# Fitting a nanobody to Peptidase M15A

How does a binder cover an oily surface without stranding the polar groups within it? This site on Peptidase M15A, from Burkholderiales, mixes hydrophobic side chains with charges, serine hydroxyls and loop backbone. Each polar group buried there gives up water and needs a new partner.

Target sequence: MPESPPPDIQLAPHFRLSELVISPSGERAGLRNEPQATQVRNLRRTAQWLETLRGALGCPITVLSGYRSPAVNKLVGGSNQSAHLRGLAADFIAPAFGSPRAVCERVLSLGLSFDKLMFDQLIYEGSWVHVGLAEVGAPMRNQVLTAVFAKGVPTQYRAGLV

Starting nanobody: QLQLVESGGGLVQAGGSLRLSCTASGFTLKMGWFRQGPGKEREFVASIDSIVGSPNYADSVKGRFTISRDNAKNTLYLQMNSLKSEDTAVYYCAAVTRPNYVAGLENYEDIFWGKGTRVTVSS

Backbone model:
């Protein structure tokens, strides 16, 4: 008899676990992308952060990447210190709201002006937004970066939203 | 599975023009065109971010080819002008659907490929 898949877990009103562990790249490469209990707890915090942003944007957020296993992270060229490895990061877009740059600007406004939506790391990735959270009990860095992609060189990061 | 369907290839005389199209069956983050000429390796031609719309071109096609995208139709275009015999190739639509940090689209291991459309430029 085939085994039933485990039930999908609702992490926040508009975010399920399946959305935050999705990896078509990993699936095509035959790689597992299954978080452990610690990462699932972290993903709940990440999903709640996304839920708060979703409310402020007034439109859906599409998660492009959440948890990445070490193998999936390596496949996509992620840092070996990536918060995605711990379930503390998400890459996302909100096309009905606007560009990834506009989303970053709104996150900064919410964090700086209204003391809402705090983050450890916010990265403008050009075609998507990356958010990272600190571990429970650790201080948030409020780091803002812009990724620079160029042929033949590793991704570089510039301080600020540039 | 994401499906990519190209069209618009054919026979054209040098100096002529063709427009290639590629329709995607679902969400894409970045799309592009690659080509493989007779006896050559597949090479990058052009790419465009689906969201930001920023194009990139190989040096050999800059100023002659224009990549564009119609997001409402989920369709990628390549307008090829001033065609030369060295542009003869099978042209492949390419797409990725998720973030990747490897430098250069040509080095991604998670590219979805179309079946290709042949362009022949005659003298």
């Amino acid at each position: 008899m085939p085994e039933s898949p485990p039930p999908d877990i609702q992490l926040a009103p508009h975010f399920r676990l399946s959305e935050l562990v999705i990896s078509p790249s990993g699936e095509r490469a035959g790689l597992r992308n299954e978080p452990q209990a610690t990462q699932v707890r972290n993903l709940r915090r990440t999903a709640q952060w996304l839920e708060t942003l979703r409310g402020a944007l007034g439109c859906p957020i599409t998660v492009l990447s959440g948890y990445r296993s070490p193998a999936v992270n390596k496949l996509v060229g992620g840092s070996n210190q990536s918060a995605h490895l711990r379930g503390l990061a998400a890459d996302f877009i909100a096309p009905a709201f606007g560009s990834p740059r506009a989303v970053c600007e709104r996150v900064l406004s919410l964090g700086l002006s209204f003391d809402k939506l705090m983050f450890d790391q916010l990265i403008y990735e050009g075609s998507w937004v990356h958010v990272g959270l600190a571990e429970v009990g650790a201080p948030m860095r409020n780091q803002v970066l812009t990724a620079v992609f160029a042929k033949g060189v590793p991704t570089q990061y510039r301080a600020g939203l540039v | 599975q994401l499906q990519l369907v190209e069209s618009g290839g054919g026979l054209v005389q040098a100096g002529g023009s063709l427009r290639l199209s590629c329709t995607a069956s679902g969400f894409t983050l970045k799309m592009g065109w690659f080509r493989q000429g007779p006896g050559k390796e597949r090479e990058f031609v052009a790419s465009i971010d689906s969201i930001v719309g920023s194009p990139n071109y190989a040096d050999s096609v800059k100023g002659r080819f224009t990549i564009s995208r119609d997001n409402a139709k989920n369709t990628l275009y390549l307008q090829m002008n001033s065609l030369k015999s060295e542009d003869t190739a099978v042209y492949y639509c390419a797409a990725v659907t998720r973030p990747n940090y490897v430098a250069g689209l040509e080095n991604y291991e998670d590219i979805f490929w179309g079946k290709g459309t042949r362009v022949t430029v005659s003298s």

All structures and binding outcomes here are computed, not measured. Each step changes the template, the best design so far. Numbering is sequential along each chain, and residues belong to the nanobody unless marked as the target's.

## 1. V52→Y + R98→Y

Is V52→Y + R98→Y likely to gain or lose affinity?

Result: Predicted to lose a great deal. In the template, V52 touches target S127, while R98 lies against target P24 and L64 and hydrogen-bonds to the latter's backbone. The variant cannot be placed reliably, so neither tyrosine can be singled out.

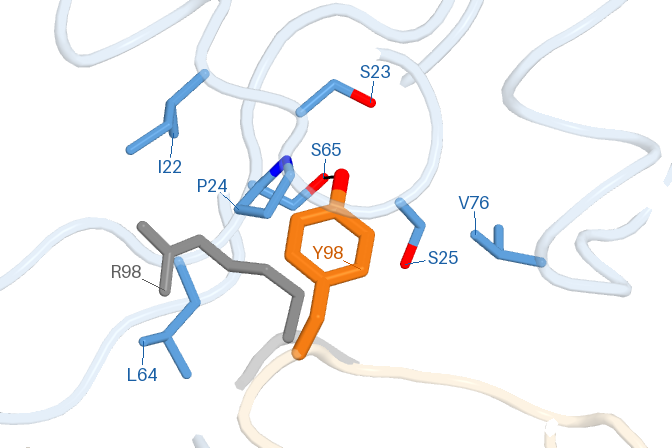
R98→Y, with the old side chain gray, the new one orange, and target residues including P24, S25 and L64 blue. The close-ups each come from a single predicted structure, whose polar contacts are dashed; the text follows the consensus of the predictions, so the two can differ.

## 2. N100→R + Y101→P

Is binding lower or higher after N100→R + Y101→P?

Result: Predicted to be much lower. N100 ordinarily touches target V76, and Y101 hydrogen-bonds to target R68 and D91. Proline cannot supply those bonds, which may help explain why no dependable binding arrangement emerges.

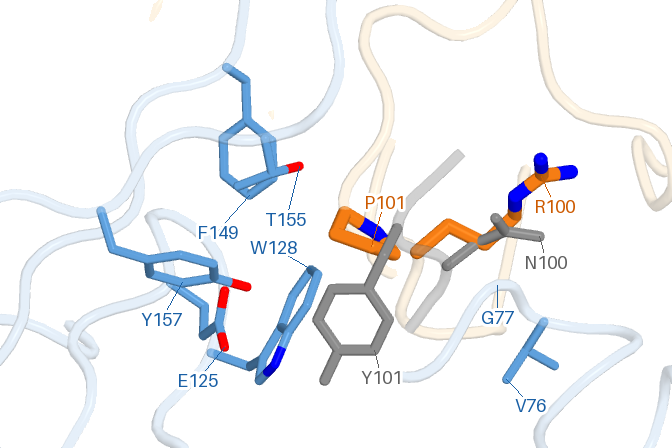
N100→R + Y101→P beside target V76, G77, W128 and T155.

## 3. D110→S

Does the D110→S variant hold the target as well as before?

Result: No, its predicted hold is far weaker. D110 hydrogen-bonds to target S25 and, through its backbone, to target R28. With serine, the binder's placement becomes uncertain, suggesting that a negative charge near that arginine matters.

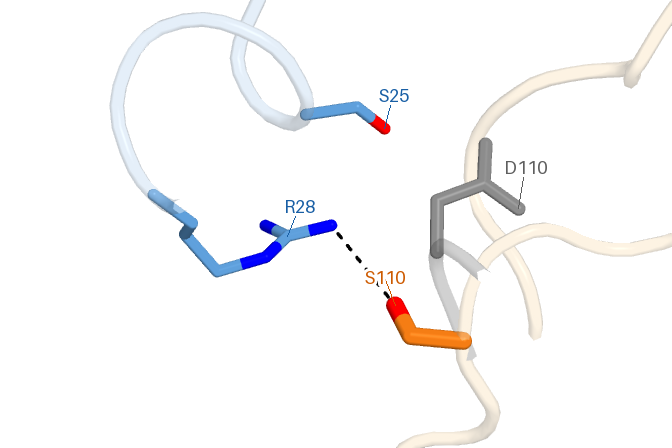
D110→S with target S25 and R28.

## 4. Y101→P

Is Y101→P alone affinity-enhancing, affinity-reducing or neutral?

Result: Affinity-reducing, as modelled. Proline keeps only the backbone hydrogen bond to target T155. Lacking tyrosine's hydroxyl, aromatic ring and backbone NH, it loses the bonds to target R68, D91 and V76 and the surrounding packing. A new bond from K30 to target S127 apparently cannot compensate.

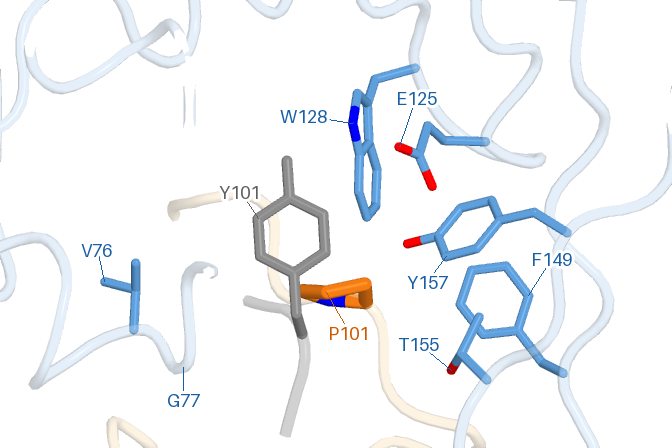
Y101→P among target V76, G77, W128 and T155.

## 5. F27→Y + N100→Y

Should we expect F27→Y + N100→Y to gain or lose affinity?

Result: A large loss is predicted. In the template, F27 rests on target L64 and I93, and N100 on target V76. A buried hydroxyl or an oversized ring could be responsible, but the modelled complex is too uncertain to say.

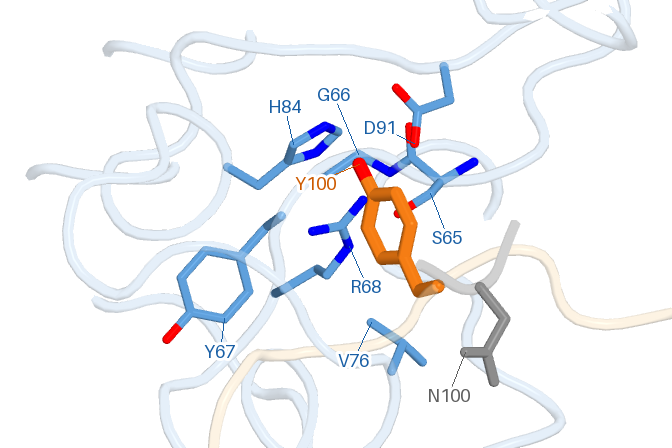
N100→Y, laid onto the template's pose, with target R68, V76, H84 and D91.

## 6. P99→H + Y101→L

Does binding fall or rise after P99→H + Y101→L?

Result: Predicted binding falls sharply. P99 normally nestles against target L64, D91 and W128. Histidine removes proline's backbone constraint and leucine lacks tyrosine's hydroxyl. Either could matter, but there is no trustworthy pose to inspect.

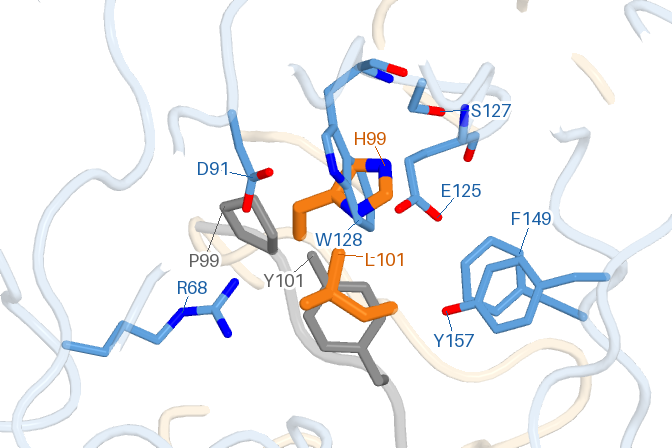
P99→H + Y101→L, laid onto the template's pose, with target R68, D91 and W128.

## 7. R98→E + N107→D

With R98→E + N107→D, does the nanobody hold on as well?

Result: Yes, and far better, by prediction. E98 trades arginine's contacts with target L64 for hydrogen bonds to the side chain and backbone of target S25. D107 only grazes target K151, while D110 gains a salt bridge to target R28. Added negative charge plausibly suits these basic neighbours, though the credit cannot be divided. Both changes enter the template.

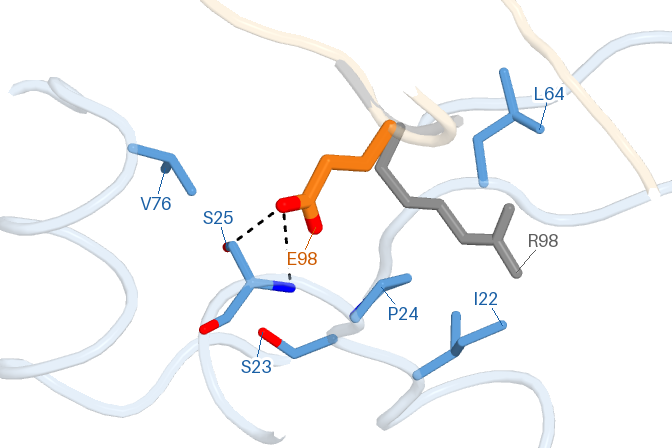
R98→E near target S23, P24, S25 and L64.

## 8. A103→W

Does A103→W enhance affinity, reduce it or leave it alone?

Result: It greatly reduces predicted affinity. Tryptophan touches target F149, A150 and K151 just as alanine does, while Y101 loses its packing against target R68. The bulk may disturb the binder's loop, but the contacts hardly explain so large a drop.

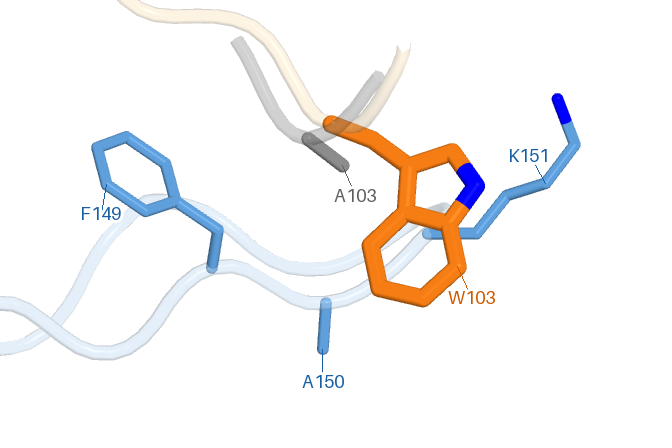
A103→W against target F149, A150 and K151.

## 9. P55→T

Is P55→T likely to gain or lose affinity?

Result: Predicted to gain. Neither proline nor threonine contacts the target consistently, so any effect is presumably indirect. Elsewhere, hydrogen bonds appear from E98 to target S23 and from D110 to target S25. T55 is carried forward.

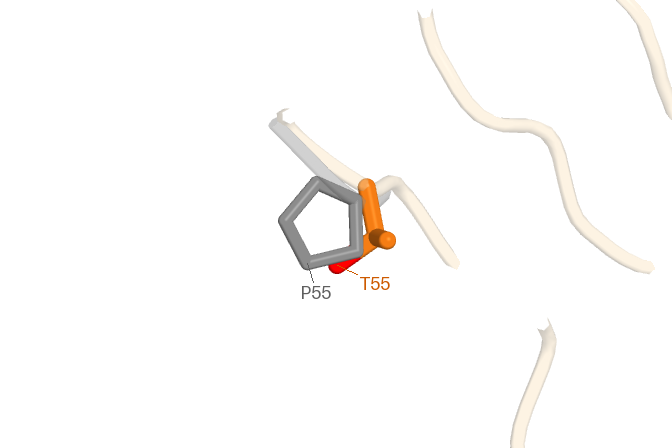
P55→T, with no target residue close enough to draw.

## 10. E98→K + Y101→E

Is binding lower or higher after E98→K + Y101→E?

Result: Computed to be much lower. Lysine reverses the charge that faces target S23 and S25, and glutamate removes the ring lying against target R68, G77 and G78. No reliable arrangement emerges to tell their effects apart.

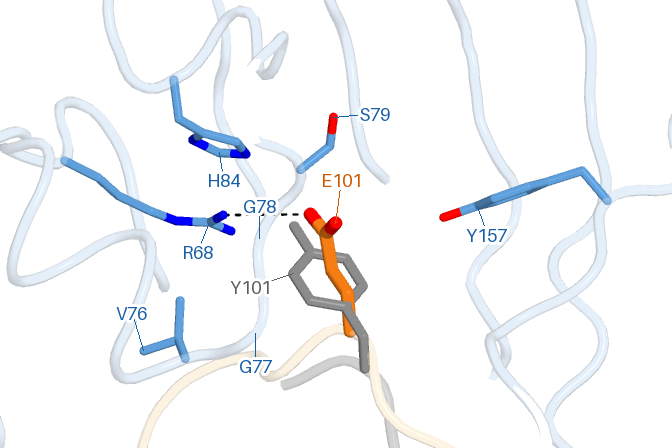
Y101→E with target R68, V76, G77 and G78.

## 11. F112→Q

Does the F112→Q variant keep its hold?

Result: Yes, about as well, by prediction. Glutamine still lies against target R28 and adds a hydrogen bond to it, while other bonds to target S23 and S25 drop away. An aromatic ring seems dispensable here. The template keeps F112.

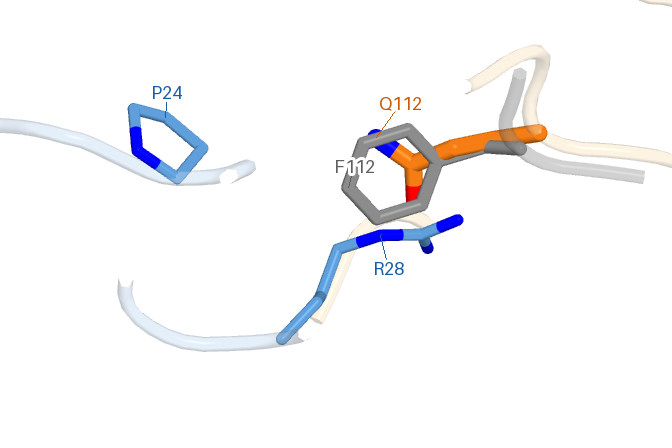
F112→Q beside target P24 and R28.

## 12. E98→D + V102→Y

How would you classify E98→D + V102→Y: enhancing, reducing or neutral?

Result: Predicted to be affinity-reducing. The shorter aspartate keeps its bonds to target S25 but loses target S23. V102 only brushes target F149, whereas Y102 leans on target V76. Shorter reach or added bulk could account for the cost.

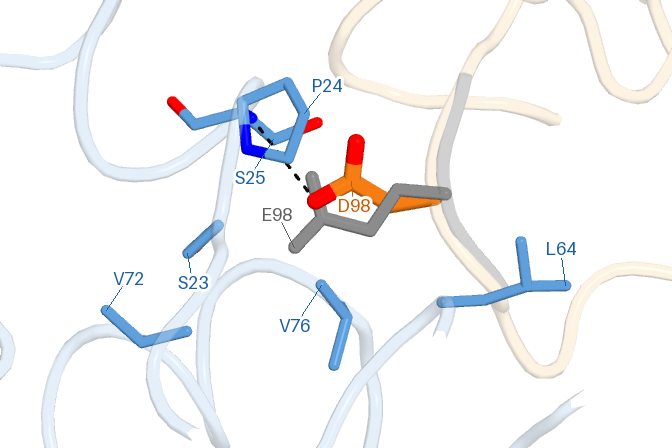
E98→D near target S23, P24 and S25.

## 13. Y101→T + D110→F

Would Y101→T + D110→F gain or lose affinity?

Result: It is predicted to lose heavily. Threonine bonds to the backbone of target V76 and G77 but gives up target R68. F110 makes no lasting contact, forfeiting the hydrogen bond to target S25 and the salt bridge to target R28. Step 3 suggests that losing D110 could be enough.

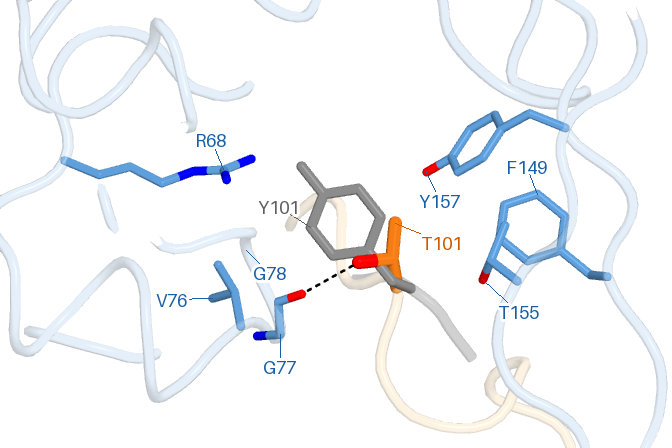
Y101→T among target R68, V76, G77 and T155.

## 14. N100→Q + F112→Y

Does binding fall or rise after N100→Q + F112→Y?

Result: Predicted binding rises. Q100 still touches target V76, Y112 still rests on target R28, and K30 gains a hydrogen bond to target S127. With partners unchanged at both positions, the source of the benefit is unclear. Both changes join the template.

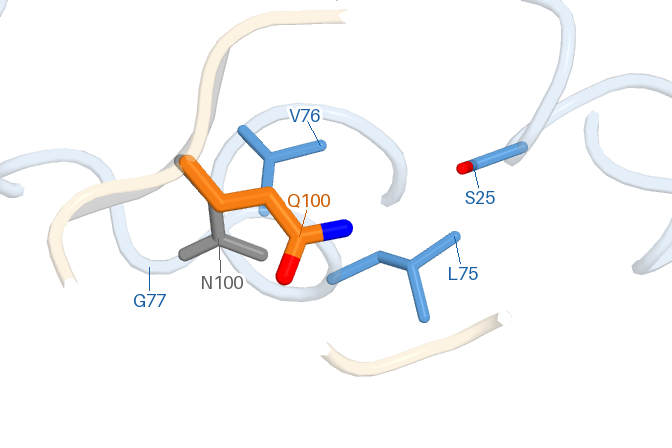
N100→Q with target S25, L75, V76 and G77.

## 15. E98→L + D110→L

After E98→L + D110→L, is the hold as good as before?

Result: No, it is modelled as far weaker. Both leucines touch target S25, but the acids' hydrogen bonds to it vanish, along with the salt bridge to target R28. Nonpolar contact seems a poor substitute on this helix.

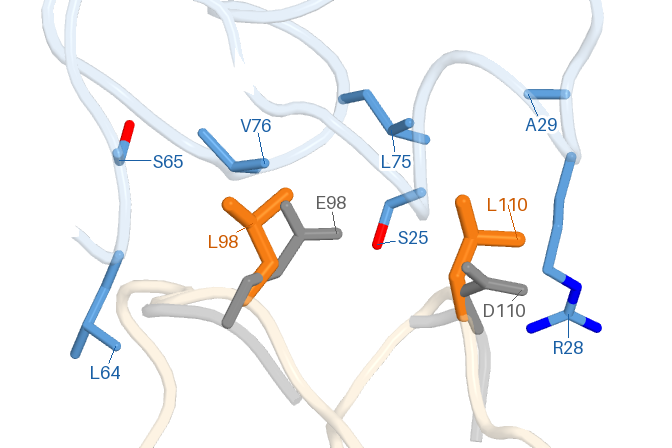
E98→L + D110→L beside target S25, R28 and A29.

## 16. P99→L + D107→E

Is P99→L + D107→E affinity-enhancing, affinity-reducing or neutral?

Result: Strongly affinity-reducing, as computed. The binder shifts, and neither new residue stays in contact. Proline's packing against target L64, D91 and W128 is lost, as is the salt bridge that D107 by now makes to target K151. Either change might drive the shift.

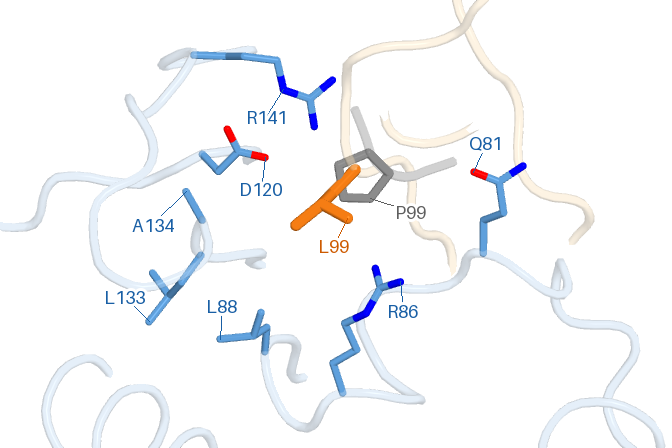
P99→L, with the old binder laid onto the new pose, near target R86, L88 and L133.

## 17. E98→R + Y101→N

Is E98→R + Y101→N likely to gain or lose affinity?

Result: Likely neither; predicted affinity holds. Arginine leaves target S25 and returns to the backbone of target L64. Asparagine gives up target R68 but hydrogen-bonds to target V76, G77 and T155. These alternative contacts may offset the losses, so neither E98 nor Y101 looks irreplaceable. The template stays.

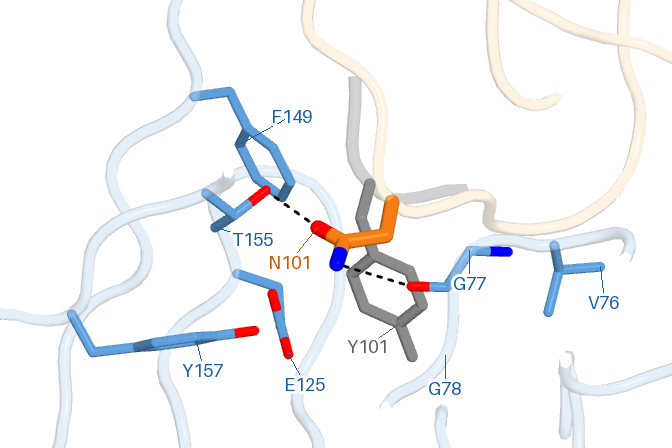
Y101→N among target V76, G77, G78 and T155.

## What the predictions favor

The best design is the template from step 14, predicted to bind far better than the start. It carries P55→T + R98→E + N100→Q + N107→D + F112→Y.

Its sequence: QLQLVESGGGLVQAGGSLRLSCTASGFTLKMGWFRQGPGKEREFVASIDSIVGSTNYADSVKGRFTISRDNAKNTLYLQMNSLKSEDTAVYYCAAVTEPQYVAGLEDYEDIYWGKGTRVTVSS

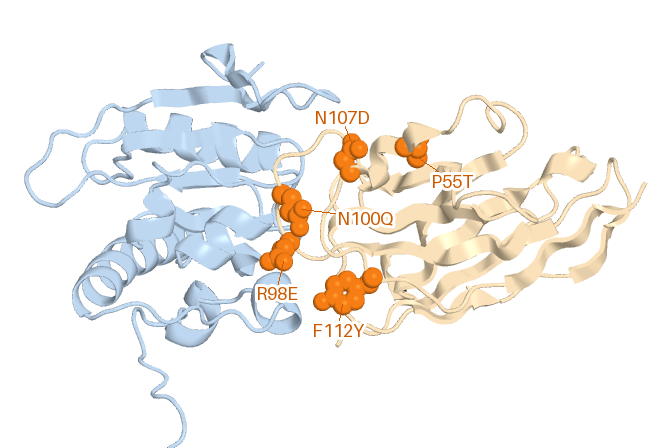
The whole final complex, target pale blue and binder pale orange, with side chains that differ from the start as orange spheres.

So what does this target want? The predictions favor acids facing its serine and basic side chains: E98 and D110 at target S25, D110 at target R28, and D107 at target K151. Only D110 has the support of a single change. F27, L29, I51 and P99 cover the hydrophobic surface of target L64, I93, P100 and W128.

At position 101, they favor a neutral, hydrogen-bonding side chain by the target's glycine loop: tyrosine, or asparagine when paired with R98. Position 103 fares better small, while 112 accepts a ring or an amide.

They disfavor replacing D110, proline at 101 and tryptophan at 103. Replacing P99 also looks risky, though that evidence comes only from paired changes.